Engineer: The target is a protein disulfide-isomerase from Rhodopirellula, possibly just one domain of it.

Target sequence: MAAMTVFIGLVSSTASAEMPIIGKVVSSLSASKVARPSATELVSADTPMWHDDFDSGWAAARRSGRPMLIFITSEDCRFCDAMKQNTFCDASIRSRLANGFVPIILRPDTNPNILARIPVTTYPTTLLAVPRGKVIAHRVGYQPPDRLHELLGLAPSSPN

Starting binder: MSELRKVFEFDDGDEIYLEKDSDGRKHFYYYRNGELTLIEFKKNSEFSEDDVPFVVLIVMLKKQQ

In silico complex, binder last:
């Protein structure tokens, strides 16, 4: 009859994860690092690996031959935030980026020297570029998912 | 006395070179049609080989149509 059990630990299983920083929690949750569950988020089709350091994105593009999608942002940029929330959270955009591109975000806190020197003064700006050193296209301002799909379609269709 | 080394080549044959001058400072040059031109930036800063990707990005932006 001693199944008392429990008491001690179990019940107190207060929502350990509740915290908090919801966003963070969400990340943790999906992660639980675990097996990248489910059909895995990983089949990765749904979760692109964003580079927030230009050098790392450049190196990844050079290794893979994939085109780079470079999203250039500034501080206090409402349309940058809208694009992050709407366009880059769109499932088809995420899948396409994860499977064919090297997405790179340039933010003032992670790439201050680049942003101080590039000839881009309107934000957001989105570039499509290839690792052999050519900008294929660029767009100024907010791009909803359909417009971003059009931009992505300009990438070379050959294997790159 | 400088060392001049190619660090990138574009598909059209243009190139980027890195020079370490006699003072030990590093400079990047754009090579086109037999001519080297110093690549100047809005702000002075010291450069290293780690800056090649940044220089390529700047040049790509200037080369776009």
């Amino acid at each position: 009859m001693a199944a008392m059990t429990v008491f001690i630990g179990l019940v107190s299983s207060t929502a350990s994860a509740e915290m908090p920083i919801i966003g963070k929690v969400v990340s943790s949750l999906s992660a639980s690092k675990v097996a990248r569950p489910s059909a895995t988020e990983l089949v990765s089709a749904d979760t692109p690996m964003w580079h927030d350091d230009f050098d790392s994105g450049w190196a990844a593009a050079r290794r893979s031959g994939r085109p780079m999608l470079i999203f250039i942002t500034s501080e206090d940029c409402r349309f940058c935030d809208a694009m992050k929330q709407n366009t880059f959270c769109d499932a088809s955009i995420r899948s396409r980026l994860a499977n064919g591109f090297v997405p790179i975000i340039l933010r003032p806190d992670t790439n201050p020297n680049i942003l101080a020197r590039i000839p881009v003064t309107t934000y957001p700006t989105t570039l499509l570029a290839v690792p052999r050193g050519k900008v294929i296209a660029h767009r100024v301002g907010y791009q909803p998912p359909d417009r971003l799909h059009e931009l992505l379609g300009l990438a070379p269709s050959s294997p790159n | 006395m400088s060392e001049l080394r190619k660090v990138f080549e574009f598909d059209d044959g243009d190139e980027i070179y890195l020079e370490k001058d006699s003072d030990g400072r590093k400079h990047f040059y754009y090579y086109r049609n037999g001519e080297l031109t110093l690549i100047e930036f809005k702000k002075n800063s010291e450069f290293s080989e780690d800056d090649v990707p940044f220089v390529v990005l700047i040049v790509m932006l200037k080369k776009q149509q």

Where is the site?

Analyst: It spans the target's helical residues F54, W58, I114 and R117, loop residues I118, P119 and R132, and strand residues L127 and G133 to H138. All structures and binding effects here are computed, not measured.

Engineer: The starting design is our first running best. Its helix residue M60 rests against target G133 and K134. Imagine changing only M60->N. How would affinity compare?

Analyst: Predicted affinity is far lower, with no reliable pose. A short, polar asparagine probably cannot replace methionine's long, greasy reach.

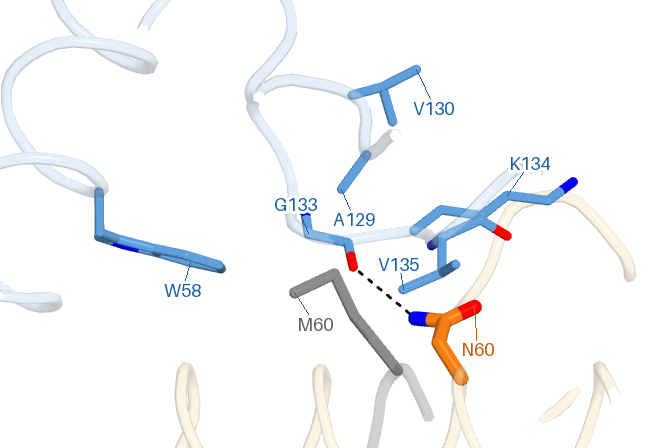
M60->N near target W58, G133 and K134, with the old side chain gray, the new one orange and target residues blue. These views use one predicted model apiece and draw its polar contacts as dashes; the text counts only contacts that most of the models share.

Engineer: Binder loop residues F41 and K42 graze target R117 and A116 respectively, while helix residue L61 packs against target I118, P119 and L127. Rate F41->N + K42->V + L61->Y: helps, hurts or neutral?

Analyst: It hurts predicted binding, and the pose is uncertain. Tyrosine may crowd that hydrophobic patch, but the three substitutions cannot be separated.

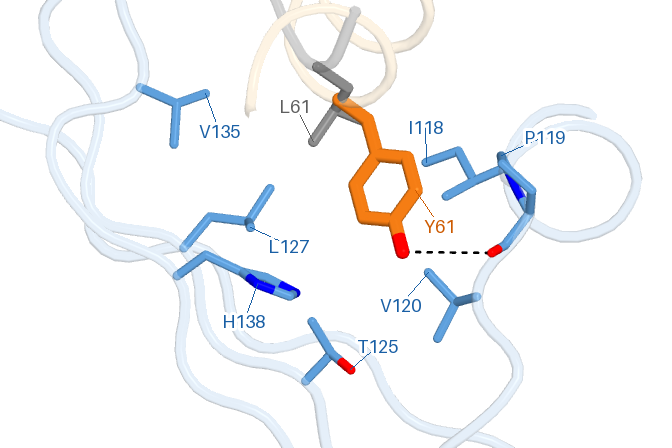
L61->Y near target I118, P119 and L127.

Engineer: F10, on the binder's first strand, lies against target G133. Is F10->T worth pursuing?

Analyst: No, it is predicted to bind far worse, without a dependable pose. Glycine leaves backbone exposed, which a flat ring probably covers better than a small threonine.

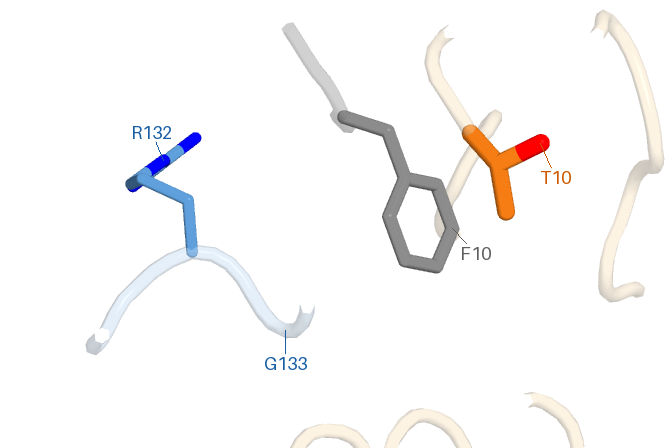
F10->T beside target R132 and G133.

Engineer: Binder strand residue F8 touches target W58, R132 and G133, F41 skims target R117, and helix residue I58 meets target R117 and I118. True or false: with F8->W + F41->Y + I58->Q, the binder no longer binds as well.

Analyst: True, the predicted loss is large, and no convincing pose emerges. Extra bulk at binder position 8 or polarity at 58 could be responsible.

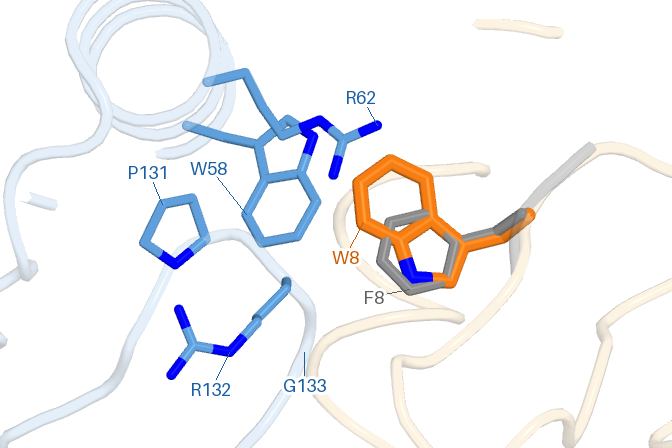
F8->W laid onto the earlier pose, near target W58, R132 and G133.

Engineer: The binder's helix residue L57 packs against target F54 and I118, with F8 and I58 as before. Does binding survive F8->W + L57->I + I58->V intact?

Analyst: No, it weakens greatly in the prediction, leaving the pose unresolved. Tryptophan is again a suspect, but reshaping two helix side chains could also spoil the fit.

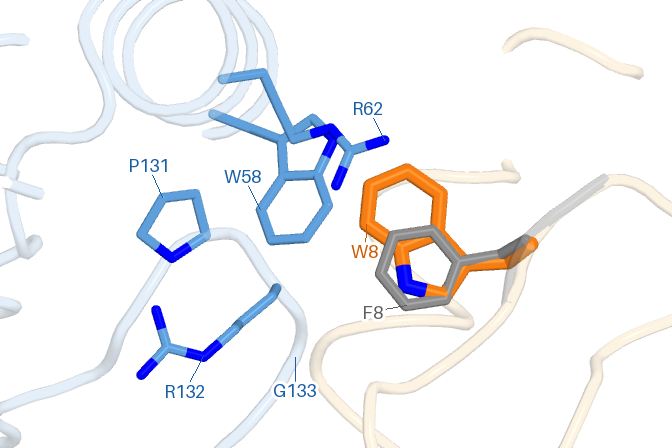
F8->W overlaid on the earlier pose, with target W58, R62 and R132.

Engineer: Suppose the only substitution is F41->E, where the binder's ring just brushes target R117. How would affinity compare?

Analyst: Predicted affinity is roughly unchanged, so the running best stays. The glutamate finds no steady partner. Binder E40 gains a salt bridge to target R117 while S45 loses its hydrogen bond there, so the changes may offset each other.

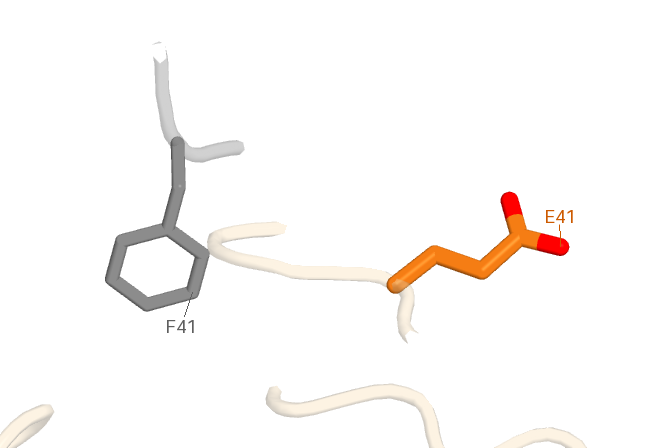
F41->E with the old binder laid onto the new pose and no target residue close enough to draw.

Engineer: Binder loop residue D11 forms a salt bridge with target R132, helix residue V56 touches target W58, and L61 sits on its hydrophobic patch. How do you rate D11->E + V56->Y + L61->V?

Analyst: It hurts predicted binding badly, and no pose is trustworthy. Valine may underfill the patch, though either other substitution could matter as much.

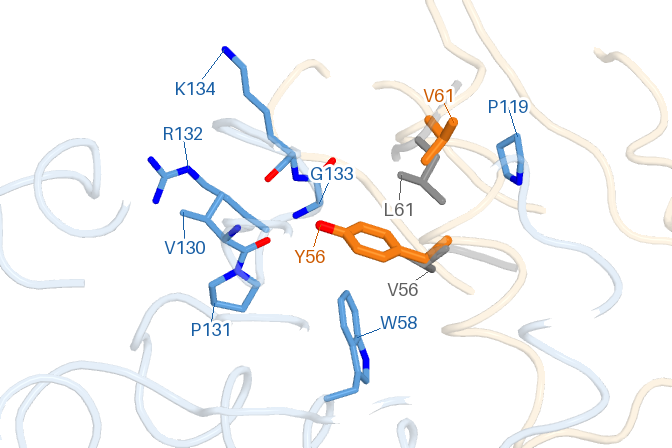
L61->V and V56->Y laid onto the earlier pose, near target W58, P119 and R132.

Engineer: The binder's own F54, in its helix, leans on target I114 and R117. Is F54->A worth pursuing?

Analyst: Yes, it is predicted to bind better and becomes the running best. Alanine still touches target I114. Binder M60 now reaches target W58, and D11 trades its salt bridge to target R132 for a backbone hydrogen bond. Removing the ring may let the helix settle more comfortably.

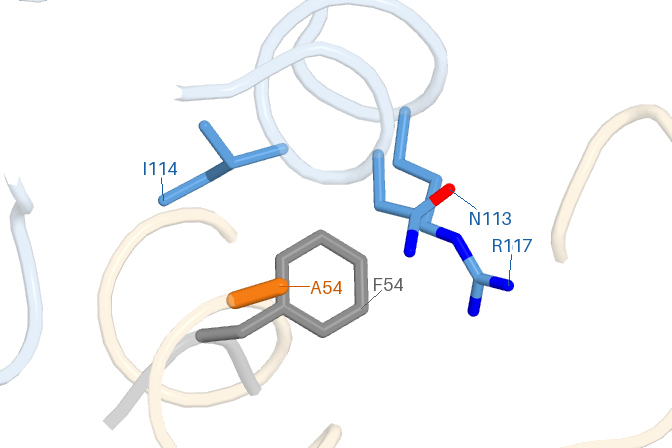
F54->A beside target N113, I114 and R117.

Engineer: In the binder's helix, P53 now touches target F54, D55 and W58; M60 contacts target W58, M68, P131, K134 and V135; and K63 meets target K134. True or false: P53->W + M60->W + K63->Y binds less well than the running best.

Analyst: True, by prediction. Binder W53 adds target I114 and W60 reaches target I70 and A129, but Y63 has no steady contact. The pose shifts, and binder V56 leaves target W58. The big rings may gain contacts by displacing others.

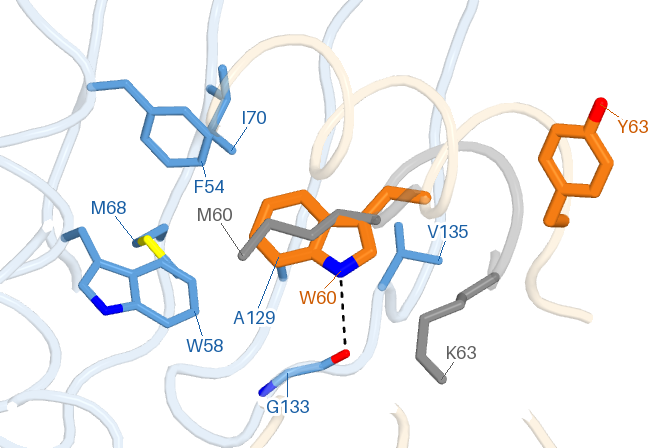
M60->W and K63->Y near target F54, W58 and I70, with the old binder laid onto the new pose.

Engineer: Binder F8 contacts target W58 and R132, L61 covers target I118, P119, L127 and V135, and K63 still meets target K134. Does binding hold up under F8->Y + L61->G + K63->D?

Analyst: No, predicted binding drops sharply. Binder Y8 keeps target W58 and hydrogen-bonds to the target's P131 backbone, but G61 and D63 hardly reach the target. Glycine empties the hydrophobic patch and tends to destabilize helices, making it a plausible but unproven cause.

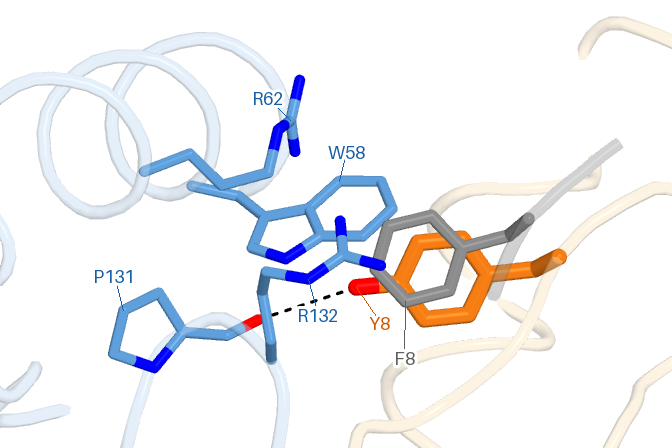
F8->Y near target W58, P131 and R132.

Engineer: Binder loop residue S45 hydrogen-bonds to target R117. With S45->E alone, how would affinity compare?

Analyst: It is computed to be comparable, and the running best stands. A salt bridge to the same arginine replaces the hydrogen bond, perhaps an even trade because water competes for exposed charges.

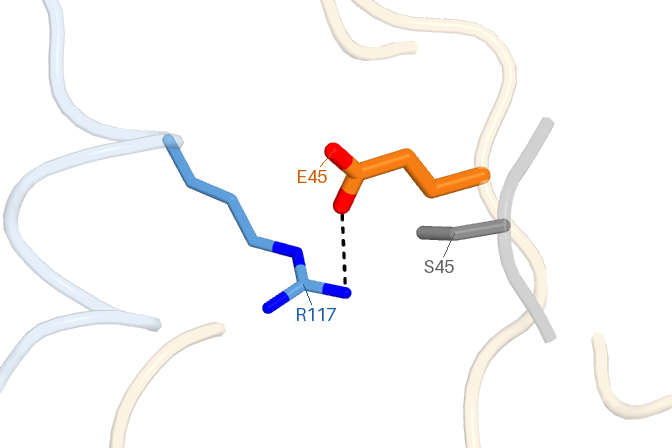
S45->E beside target R117.

Engineer: Binder I58 packs against target R117 and I118. Does I58->T help, hurt or do neither?

Analyst: It hurts in the prediction. Threonine touches target P119 instead, the pose shifts, and binder F8 and F10 lose target R132. A smaller, polar side chain probably anchors the helix less well against target I118.

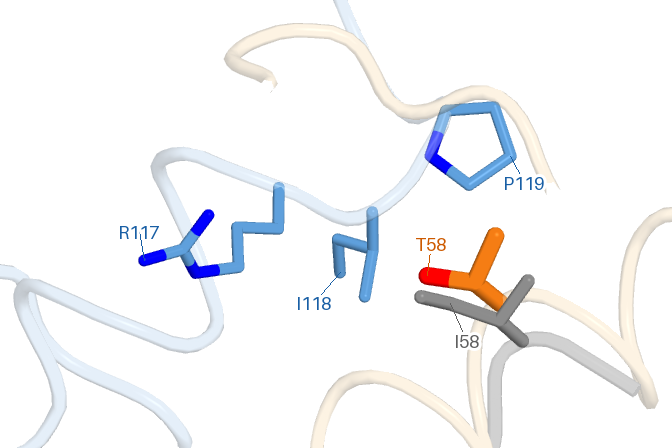
I58->T near target R117, I118 and P119.

Engineer: Binder D11 has its backbone hydrogen bond to target R132, loop residue F47 rests on target R117, and helix residue D51 grazes that arginine. Is D11->E + F47->Q + D51->Y worth pursuing?

Analyst: No, predicted binding is far worse, with no credible pose. Losing both a ring and a negative charge near the arginine may be costly, though the glutamate could also contribute.

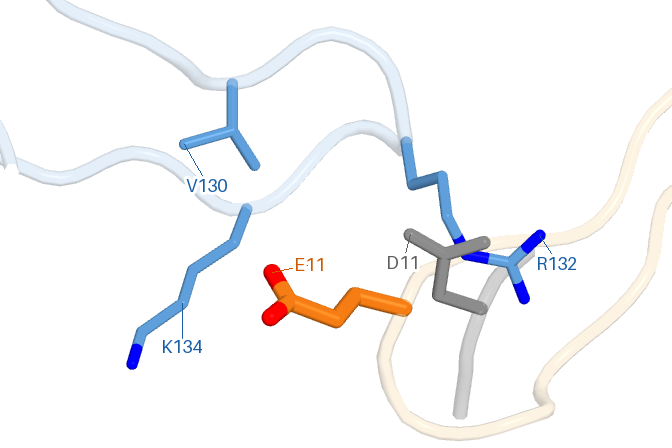
D11->E near target V130, R132 and K134.

Engineer: Binder loop residue N44 has no steady contact, F47 lies on target R117, and L61 covers target I118, P119, L127 and V135. True or false: N44->D + F47->L + L61->I weakens binding.

Analyst: False; it is predicted to bind better, and all three substitutions enter the running best. Binder D44 has no steady partner, L47 only brushes target R117, and I61 keeps the patch except V135. Binder Q64 gains a hydrogen bond to target H138. These contacts don't clearly explain the gain or single out a substitution.

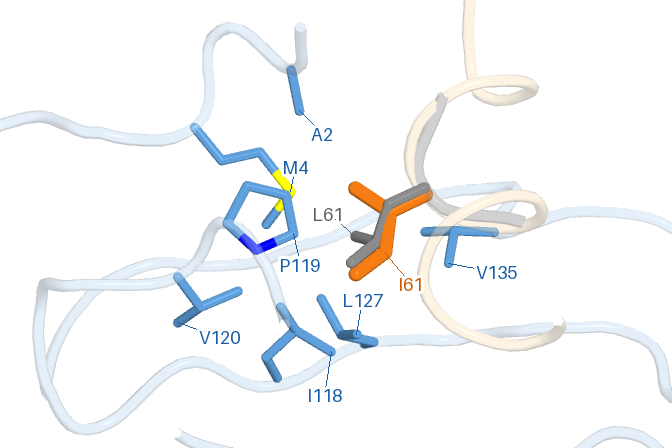
L61->I among target I118, P119, L127 and V135.

Engineer: Binder V56 sits against target W58. Does binding survive V56->K intact?

Analyst: Yes, and it is predicted to improve, making this the running best. Lysine keeps the W58 contact and adds a salt bridge to target D55, while binder D11 pairs with target R62. Lysine likely suits this spot because its carbon chain can lie on the ring while its charge reaches the acid.

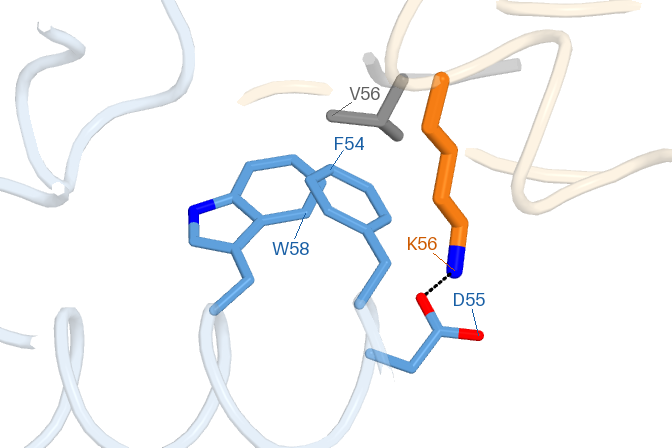
V56->K near target F54, D55 and W58.

Engineer: K26, on the binder's third strand, has no steady target contact. Imagine K26->Y as the only difference. How would affinity compare?

Analyst: Predicted affinity is far lower. Tyrosine makes no steady contact either, yet binder K42 loses its hold on target L115 and A116, and other contacts rearrange. The effect may run through the binder's fold, but the contacts don't establish that.

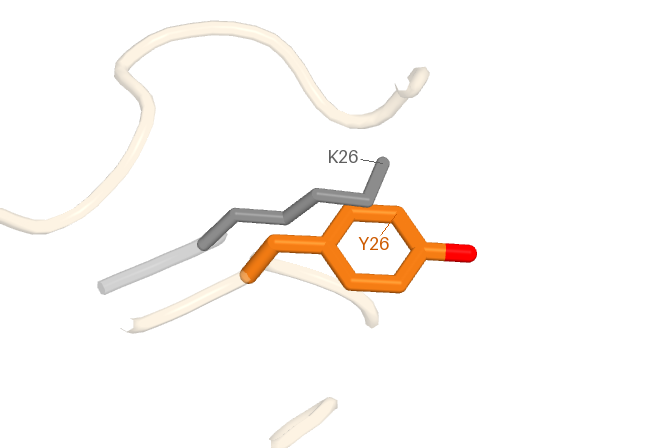
K26->Y, with no target residue near enough to draw.

Engineer: Which design is best overall?

Analyst: The one carrying N44->D + F47->L + F54->A + V56->K + L61->I. It is predicted to bind far better than the start, with a confidently modelled interface.

Final binder: MSELRKVFEFDDGDEIYLEKDSDGRKHFYYYRNGELTLIEFKKDSELSEDDVPAVKLIVMIKKQQ

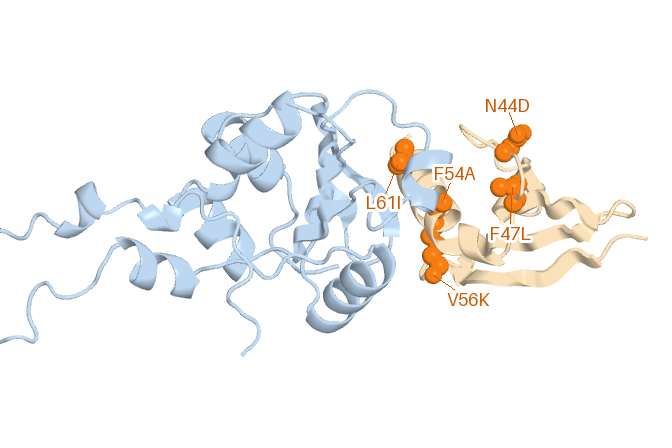
The whole final complex, target pale blue and binder pale orange, with side chains that differ from the start as orange spheres.

Engineer: What does this target want from a binder?

Analyst: The predictions favor a hydrophobic helix face: binder L57, I58 and I61 against target F54, I118 and L127, and a flexible M60 among target W58, M68 and G133. Binder position 54 does better small, and 56 with a lysine spanning target W58 and D55. On the binder's strand, phenylalanines at 8 and 10 cover target W58, with F10 also on G133.

Polar contacts border this core. Binder D11 pairs with target R62, D51 with target R117, and Q64 with target H138, while the binder's loop around K42 hydrogen-bonds to the target backbone from L115 to V120.

The predictions argue against smaller polar residues at binder positions 10, 58 and 60, and against tyrosine at 26. Larger rings at 8, and tyrosine, valine or glycine at 61, also look unfavorable, though they appear only alongside other substitutions. Adding glutamate at 41 or 45, near target R117, brings no predicted gain.